The starting design is an antibody Fv directed at a cyclic nucleotide-binding domain-containing protein from Enterobacteriaceae.

Target sequence, possibly one domain of the protein: MFTRKLTITTEWIKLSDVPDRVFIAFRGVIEICESSSVPDDKTPLLRLENEMAIITVDALSWVRVPAESRGNITVYIL

Starting design: VH: QVQLVQSGAEVKKPGASVKVSCKASGYTFTNHGINWVRQAPGQGLEWMGEILPLIDVTFYDEKFQGRVTMTRDTSISTAYMELSRLRSDDTAVYYCARFNDFGPNRRDYWGQGTTVTVSS VL: DIQMTQSPSFLSASVGDRVTITCRASQSNDYGFAWYQQKPEKAPKRLIYKVSNLLSGVPSRFSGSGSGTEFTLTISSLQPEDFATYYCQQLFNDHQTFGQGTKLEIK

Backbone model:
């Protein structure tokens, strides 16, 4: 897997097309969930707020910036 | 203890560039962003931009886009701000700061400031 | 373009007074709203983060409130050491902005 940059907006975006676990690096407030399809308002999510974090996610992971936030973030997929 | 120490005062002519350094100590340099804020004499605070040292990502205020470059050297825990094509209204004190705006401890830390004077 | 309008720009008050400084933002953001104090020839320091949370060591006479696009800093009983310039700040994920400042003068 090559290192990638991904711009995260308020729309859900899928982090990976592959089944393997990946690392992501980010700063700011993100919402993340695991779903086989595009998440909806019933899909459980986790909100993370970090200065600079590296976390592990898998192929079912989706991320967005919370709807009330202003500005996008850049996530690095390692 | 967290400390940000900036390079010394500079006097420049219009059209020149200035590069200010900010050496961090007392924390893991790559865990936090470094912001640059300036203040002209008698004026308010003006955010210039930020660098995220871990991933080398920069954000610039639109006023400075095209004239400012923010870099870092993680091996010596130092951030840099370079402002080009200087004009007299760039005369200001330039601060680096760790705002710590996300997470449980929100204590800010500021460098001592670097006075840049632009005169002909 | 993101704008912060801080009022008043200049305030003169007596020791013991209750003072209120208001900041209006052109866009709503509750996550990253802060207040700073700056004394002459010193770097600013943060007093309040996330609208209403006081940093450690900040006297309890300081308080913050607000939501949406309007936020206030209140000093309930002004002390001589509170003479300073006060700034609001709005933080976004990829941009920040300061209000233009309120210079507080104590009689």
């Amino acid at each position: 897997m090559f290192t990638r940059k991904l711009t995260i907006t308020t729309e859900w975006i899928k982090l990976s097309d592959v089944p393997d676990r990946v690392f992501i690096a980010f700063r700011g407030v993100i919402e993340i969930c695991e779903s086989s399809s595009v998440p909806d308002d019933k899909t459980p999510l986790l909100r993370l707020e970090n200065e600079m974090a590296i976390i592990t996610v898998d192929a079912l992971s989706w991320v967005r910036v919370p709807a009330e936030s202003r500005g996008n973030i850049t996530v690095y997929i390692l | 203890q967290v400390q940000l120490v900036q390079s010394g005062a500079e006097v420049k002519k219009p059209g020149a560039s200035v590069k200010v350094s900010c050496k961090a100590s007392g924390y893991t340099f790559t865990n936090h962003g470094i912001n640059w804020v300036r203040q002209a004499p008698g004026q308010g605070l003006e955010w210039m931009g930020e660098i995220l040292p871990l991933i080398d990502v920069t954000f610039y205020d639109e006023k400075f886009q095209g004239r400012v470059t923010m870099t870092r050297d993680t091996s010596i825990s130092t951030a840099y701000m370079e402002l080009s094509r200087l004009r007299s209204d760039d005369t200001a004190v330039y601060y680096c700061a760790r705002f710590n705006d996300f997470g449980p401890n929100r204590r800010d830390y500021w460098g001592q400031g670097t006075t840049v004077t632009v005169s002909s | 373009d993101i704008q912060m309008t801080q009022s008043p720009s200049f305030l003169s008050a007596s020791v013991g007074d209750r003072v209120t400084i208001t900041c209006r933002a052109s866009q709503s953001n509750d996550y990253g709203f802060a207040w700073y104090q700056q004394k002459p020839e010193k770097a600013p320091k943060r007093l309040i983060y996330k609208v209403s949370n006081l940093l450690s060591g900040v006297p309890s006479r300081f308080s913050g409130s607000g939501s949406g696009t309007e936020f206030t800093l209140t000093i309930s009983s002004l002390q001589p050491e509170d003479f300073a310039t006060y700034y609001c700040q709005q933080l976004f994920n990829d941009h920040q902005t300061f209000g233009q400042g309120t210079k507080l003068e104590i009689k």

All structures and effects described here come from a structure prediction model, and real binding may differ. Numbering runs sequentially along each chain. Binder residues carry the label VH or VL, and unlabelled residues belong to the target.

In CDR-H3, VH F102 lies against R27, G28, V29, E49, N50 and E51. Its backbone and that of VH D101 hydrogen-bond to E51, which VH H32 also touches. CDR-H2 covers a largely hydrophobic patch, with VH L54 on M52 and I54, VH I55 on A25 and Y76, and VH V57 on Y76. Salt bridges join VH E50 to R27 and VH R106 to E49. VL N29 rests on R70, while VL N93 touches I73 and makes a backbone hydrogen bond to R27.

## Candidate 1: VH F102→I

With VH F102→I, predicted binding comes out far weaker than for the parent sequence, here the starting design. The phenylalanine spans R27 to V29 and E49 to E51, and a smaller, branched isoleucine probably cannot cover that surface as a flat ring does. The mutant cannot be placed reliably on the target, so its contacts are unknown. The parent sequence stays.

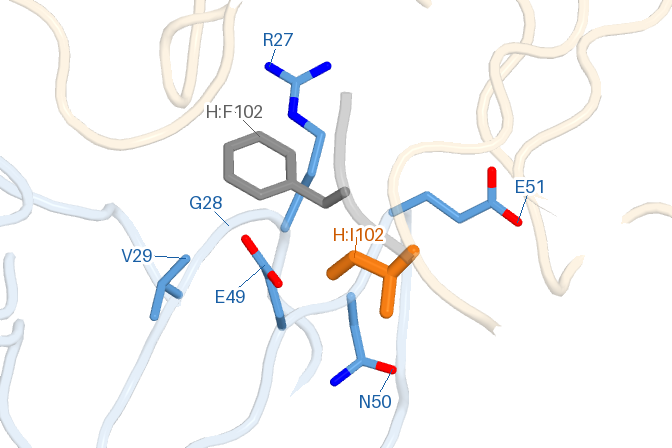
VH F102→I beside target R27, G28, V29, E49, N50 and E51, with the old side chain gray, the new one orange and target residues blue. Only one of the repeated predictions is pictured each time, with dashes for its possible hydrogen bonds; the text follows the consensus of the predictions, so the two can differ.

## Candidate 2: VL L91→K

The VL L91→K variant gains predicted affinity and becomes the parent sequence. The leucine in CDR-L3 has no consistent target contact, whereas the lysine sits near R27. Two neighbouring positive charges would normally repel, so this contact does not explain the gain. An indirect effect on the loop is possible.

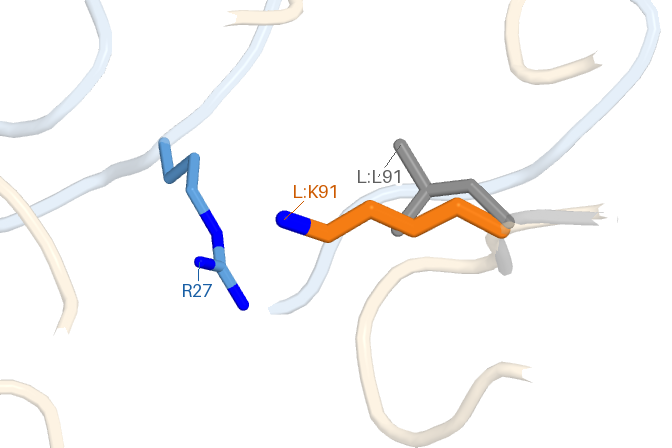
VL L91→K near target R27, with the old binder laid onto the new pose.

## Candidate 3: VH N31→S/F59→Y/D101→I

The VH N31→S/F59→Y/D101→I change is predicted to hurt binding and is dropped. VH S31 only grazes E51 and M52, as the asparagine does. VH Y59 adds a hydrogen bond to Y76, and VH I101 keeps the backbone bond to E51 while removing a negative charge beside it. VL Y31 also gains contact with E49. These changes look harmless or favorable, so they leave the loss unexplained, and no single mutation can be blamed.

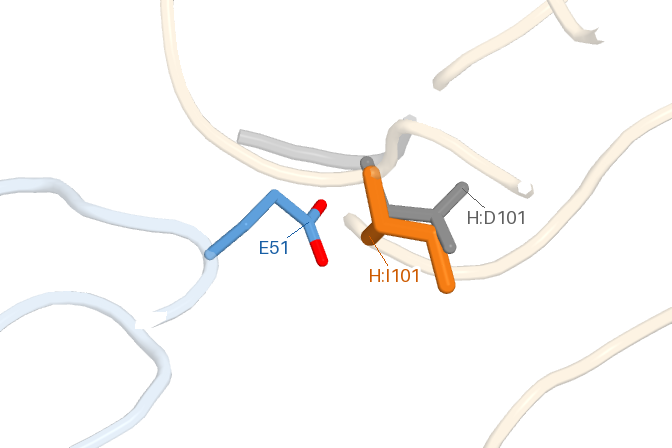
VH D101→I beside target E51.

## Candidate 4: VH V57→I

Following VH V57→I, the Fv is expected to bind about as strongly as before. Both side chains rest on Y76 from CDR-H2, which suggests that the extra carbon fits but adds little. The parent sequence keeps valine.

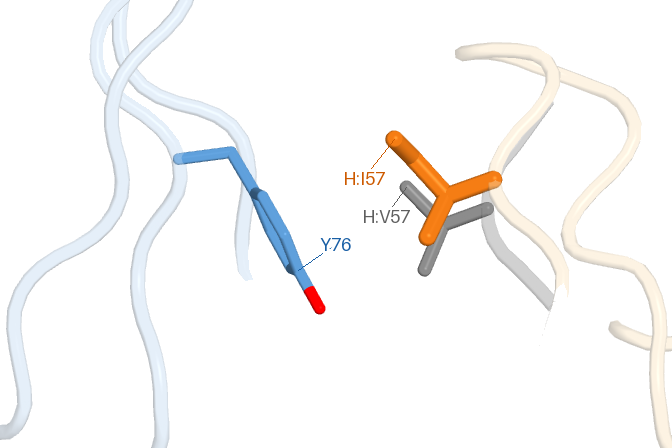
VH V57→I beside target Y76.

## Candidate 5: VH I55→V

Due to VH I55→V, the modelled interaction is reinforced, and the mutation is carried forward. In the parent sequence the isoleucine contacts Y76, while the valine reaches F2 and M52 as well. The backbones of VH N31 and M52 also form a hydrogen bond. The smaller side chain may let CDR-H2 and neighbouring CDR-H1 settle closer to the target.

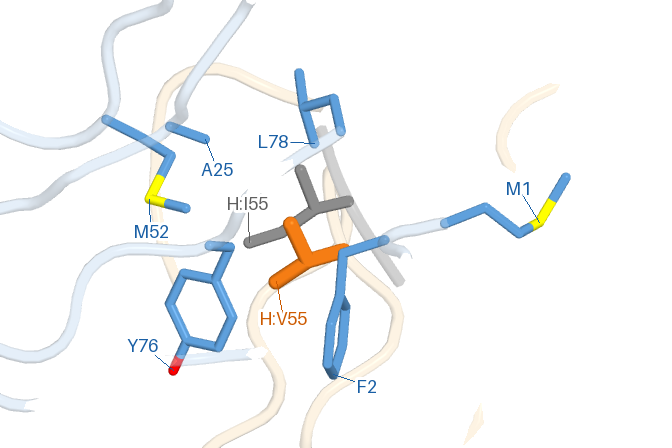
VH I55→V among target M1, F2, A25, M52, Y76 and L78.

## Candidate 6: VH L54→F/F59→Y/R106→S

With VH L54→F/F59→Y/R106→S, computed binding comes out weaker than for the parent sequence, which is retained. VH F54 keeps I54 and reaches A25 and L78, but gives up M52 and a backbone bond to M1. VH Y59 again bonds to Y76. VH S106 loses the salt bridge to E49, which pairs with VL K50 instead. VL N93 gains a bond to the N72 backbone, while VH N31 loses its bond to M52. Either the bulkier ring or the missing arginine could account for the loss.

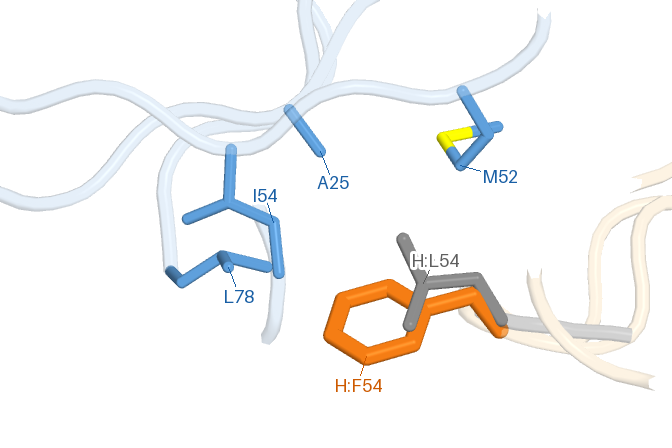
VH L54→F among target A25, M52, I54 and L78.

## Candidate 7: VL H95→L

The VL H95→L variant roughly keeps its predicted affinity and is not adopted. Neither side chain at this CDR-L3 position makes a lasting contact with the target, which fits the lack of effect.

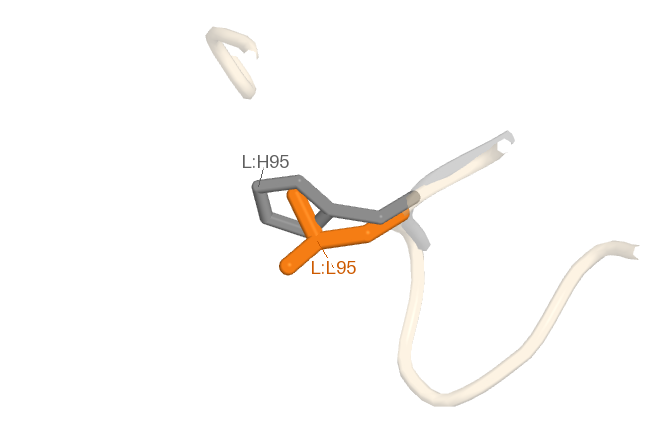
VL H95→L, with no target residue close enough to draw.

## Candidate 8: VH N31→I/F102→Q/R106→H

The VH N31→I/F102→Q/R106→H change greatly hurts predicted binding and is dropped. VH Q102 keeps G28, N50 and the backbone bond to E51, but loses the rest of the ring's packing. VH I31 touches M52 without the backbone bond, and VH H106 leaves E49 to VL K50. R27 gains a backbone bond from VL N93 but loses the salt bridge it has with VL D94 in the parent sequence. Candidate 1 makes the missing ring a likely contributor, though the three effects cannot be separated.

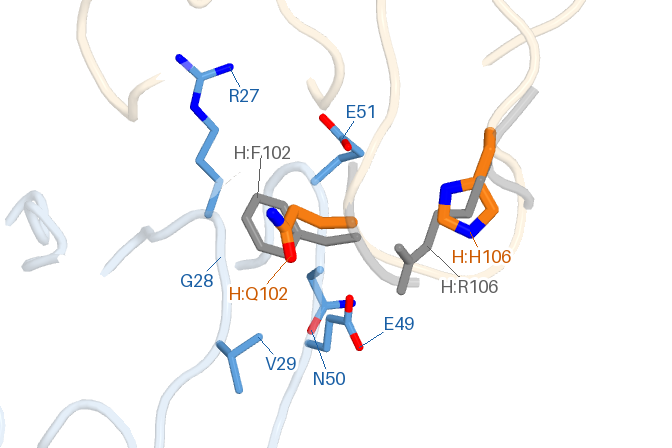
VH F102→Q/R106→H with target R27, G28, V29, E49, N50 and E51.

## Candidate 9: VL D94→L

Following VL D94→L, the Fv is predicted to bind far more weakly, so aspartate stays. Leucine cannot form the salt bridge to R27 and only brushes T74 and Y76. VH V55 also loses Y76, and VH F102 loses V29. The charge pair may therefore help seat the heavy chain as well as CDR-L3.

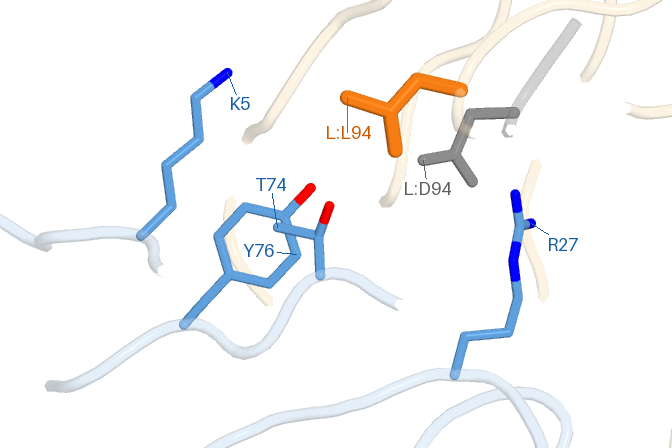
VL D94→L with target K5, R27, T74 and Y76.

## Candidate 10: VH N31→F/F102→A / VL D94→W

Due to VH N31→F/F102→A / VL D94→W, the modelled interaction is severely undermined, and the parent sequence stays. The Fv shifts on the target. VH F31 trades the M52 backbone bond for contact with F23, and VH A102 only skims N50, M52 and A53. VL W94 replaces the salt bridge with packing against A25, F26, R27, M52 and Y76 and a bond to the T74 backbone.

Other contacts appear, including VL Y31 on R27, but VH H32 and VH D101 lose their hold on E51, and VH L54 leaves M52. The new aromatic contacts apparently cannot make up for the original arrangement.

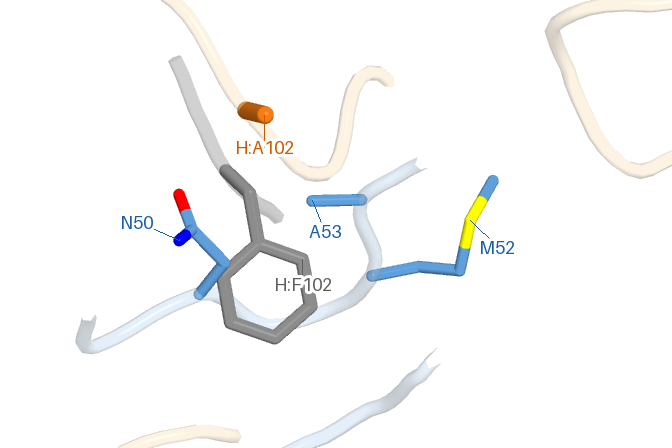
VH F102→A near target N50, M52 and A53, with the old binder laid onto the new pose.

## Candidate 11: VL K91→Q

With VL K91→Q, predicted binding comes out far weaker than for the parent sequence, so lysine is kept. Glutamine removes the positive charge near R27 and makes no stable contact itself. VL N93 gains a backbone bond to R27, but the VL D94 salt bridge disappears, as does a backbone bond from VH G103 to E49. Since lysine outperforms both leucine and glutamine, it may help arrange CDR-L3 and CDR-H3 in a way that outweighs any repulsion.

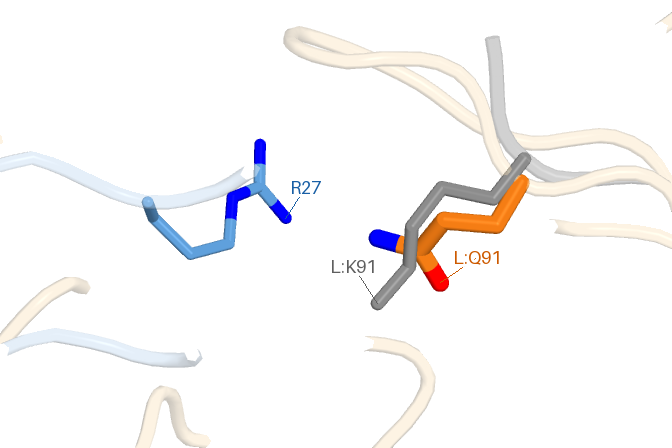
VL K91→Q near target R27, with the old binder laid onto the new pose.

## Candidate 12: VH N100→Y

The VH N100→Y variant suffers a large loss of predicted affinity and is dropped. The asparagine sits against E51, just before the CDR-H3 residues whose backbones bond to that glutamate. Tyrosine may be too bulky here, but there is no trustworthy model of the mutant complex to confirm this.

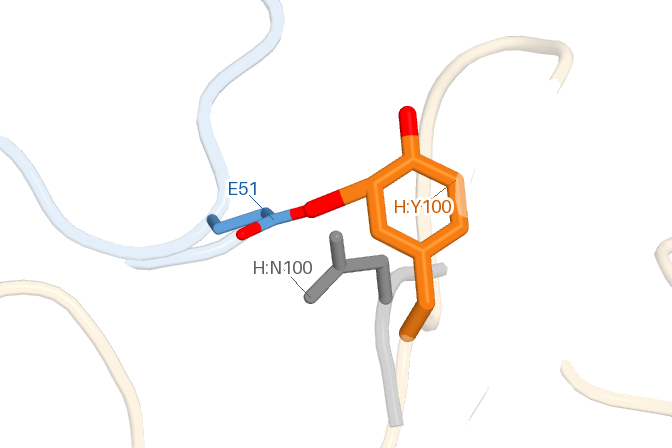
VH N100→Y beside target E51.

## Candidate 13: VH H32→P

The VH H32→P change is predicted to hurt binding badly, and histidine stays. Proline still touches E51, but the pose moves, breaking the VH N31 bond to M52 and the VL D94 bridge to R27. New links form from VL K50 to E49 and from VL N93 to R27. Proline restricts the backbone and lacks an amide hydrogen, so it plausibly distorts CDR-H1.

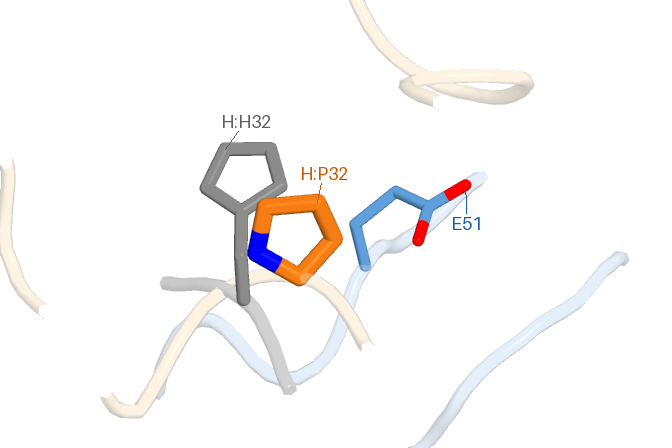
VH H32→P beside target E51.

## Candidate 14: VH L52→I

Following VH L52→I, the Fv is expected to bind more weakly, and leucine is retained. Isoleucine keeps this CDR-H2 contact with R27 and adds M52, yet the backbone bond between VH N31 and M52 is lost. Branching closer to the backbone may alter the fit around M52 enough to cost more than the added contact provides.

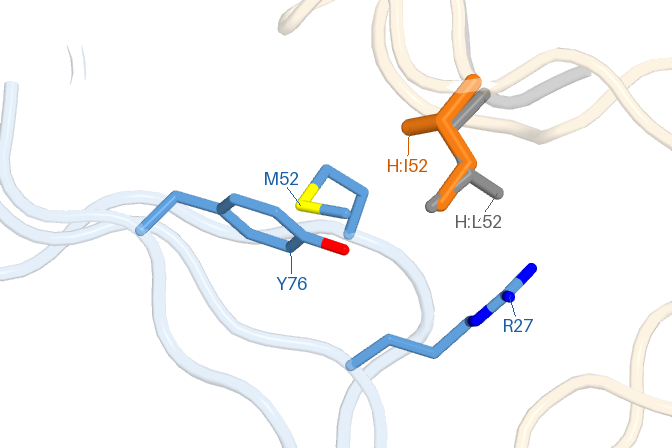
VH L52→I with target R27, M52 and Y76.

## Candidate 15: VH H32→Y/V55→I/D101→G

Due to VH H32→Y/V55→I/D101→G, the computed interaction is greatly weakened, and the set is dropped. VH Y32 still touches E51, and VH G101 keeps the backbone bond to it. VH I55 holds Y76 but exchanges F2 and M52 for A25 and L78, and the VH N31 bond to M52 disappears. Reversing candidate 5 probably explains part of the loss. A larger ring in CDR-H1 or a flexible glycine in CDR-H3 could add to it.

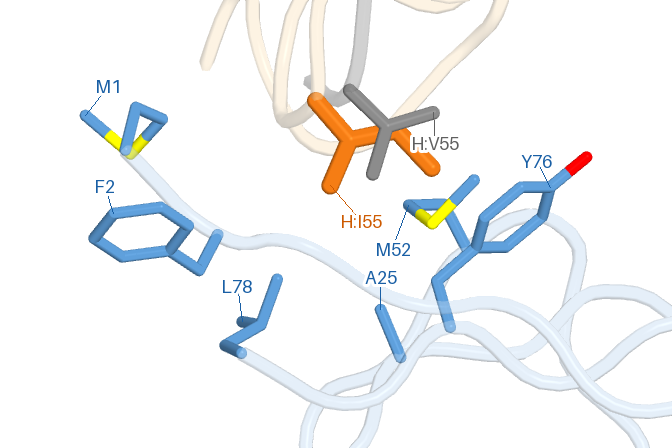
VH V55→I among target M1, F2, A25, M52, Y76 and L78.

## Candidate 16: VH D101→F / VL N29→D/H95→L

With VH D101→F / VL N29→D/H95→L, predicted binding comes out stronger than for the parent sequence, and all three mutations are kept. VH F101 preserves the backbone bond to E51 without placing a negative charge beside it. Neither VL position has a persistent target contact before or after. Elsewhere, VL Y31 gains E49 and VL F92 gains R70 and G71, while VH F102 loses R27.

Charge relief may contribute, but candidates 3 and 15 also remove the aspartate, alongside other mutations, and fare worse. VL H95→L is neutral alone, and the gain cannot be assigned to any one mutation.

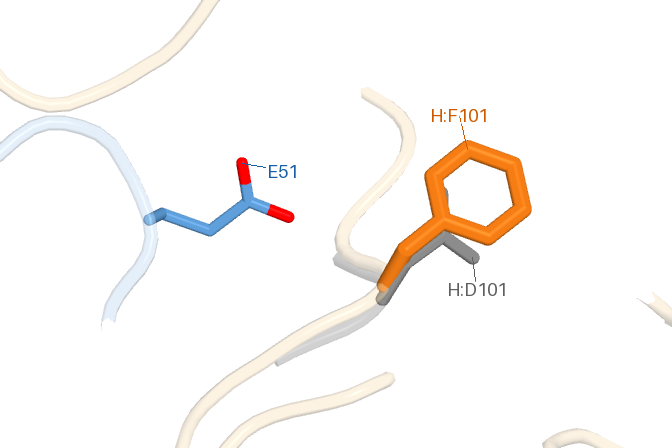
VH D101→F beside target E51.

## What the target favors

Candidate 16 is the best design, with far stronger predicted binding than the start and a confidently modelled interface. It carries VH I55→V/D101→F and VL N29→D/L91→K/H95→L.

Final design: VH: QVQLVQSGAEVKKPGASVKVSCKASGYTFTNHGINWVRQAPGQGLEWMGEILPLVDVTFYDEKFQGRVTMTRDTSISTAYMELSRLRSDDTAVYYCARFNFFGPNRRDYWGQGTTVTVSS VL: DIQMTQSPSFLSASVGDRVTITCRASQSDDYGFAWYQQKPEKAPKRLIYKVSNLLSGVPSRFSGSGSGTEFTLTISSLQPEDFATYYCQQKFNDLQTFGQGTKLEIK

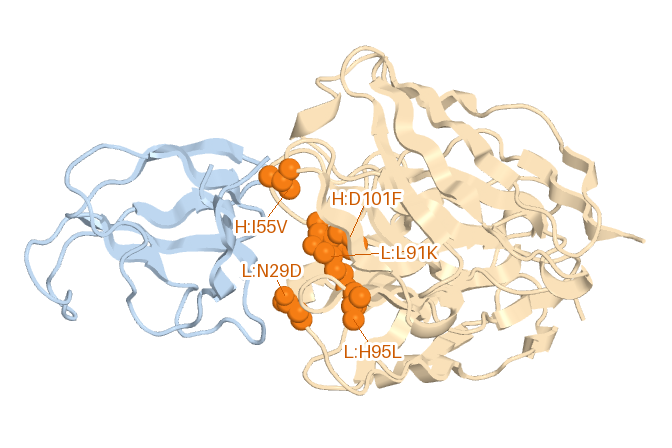
The final complex, with the target pale blue, the binder pale orange and side chains that differ from the start as orange spheres.

The predictions favor an aromatic ring at VH F102, lying across G28, V29, E49 and N50, with CDR-H3 backbone bonds to E49 and E51 and with VH N100 and VH H32 against E51. Around R27 they favor a negative charge at VL D94 together with lysine at VL K91. The best design also keeps the salt bridges from VH E50 to R27 and VH R106 to E49, though neither is tested alone.

On the patch formed by M52, I54 and Y76, modest aliphatic side chains fare best: VH L52, VH V55, either valine or isoleucine at VH position 57, and, less certainly, VH L54.

The predictions argue against shrinking VH F102, neutralizing VL D94 or VL K91, placing a bulky ring at VH N100, or putting proline at VH H32. Added contacts alone are a poor guide, since several candidates gain them while losing the M52 backbone bond or the VL D94 salt bridge and are predicted to bind more weakly.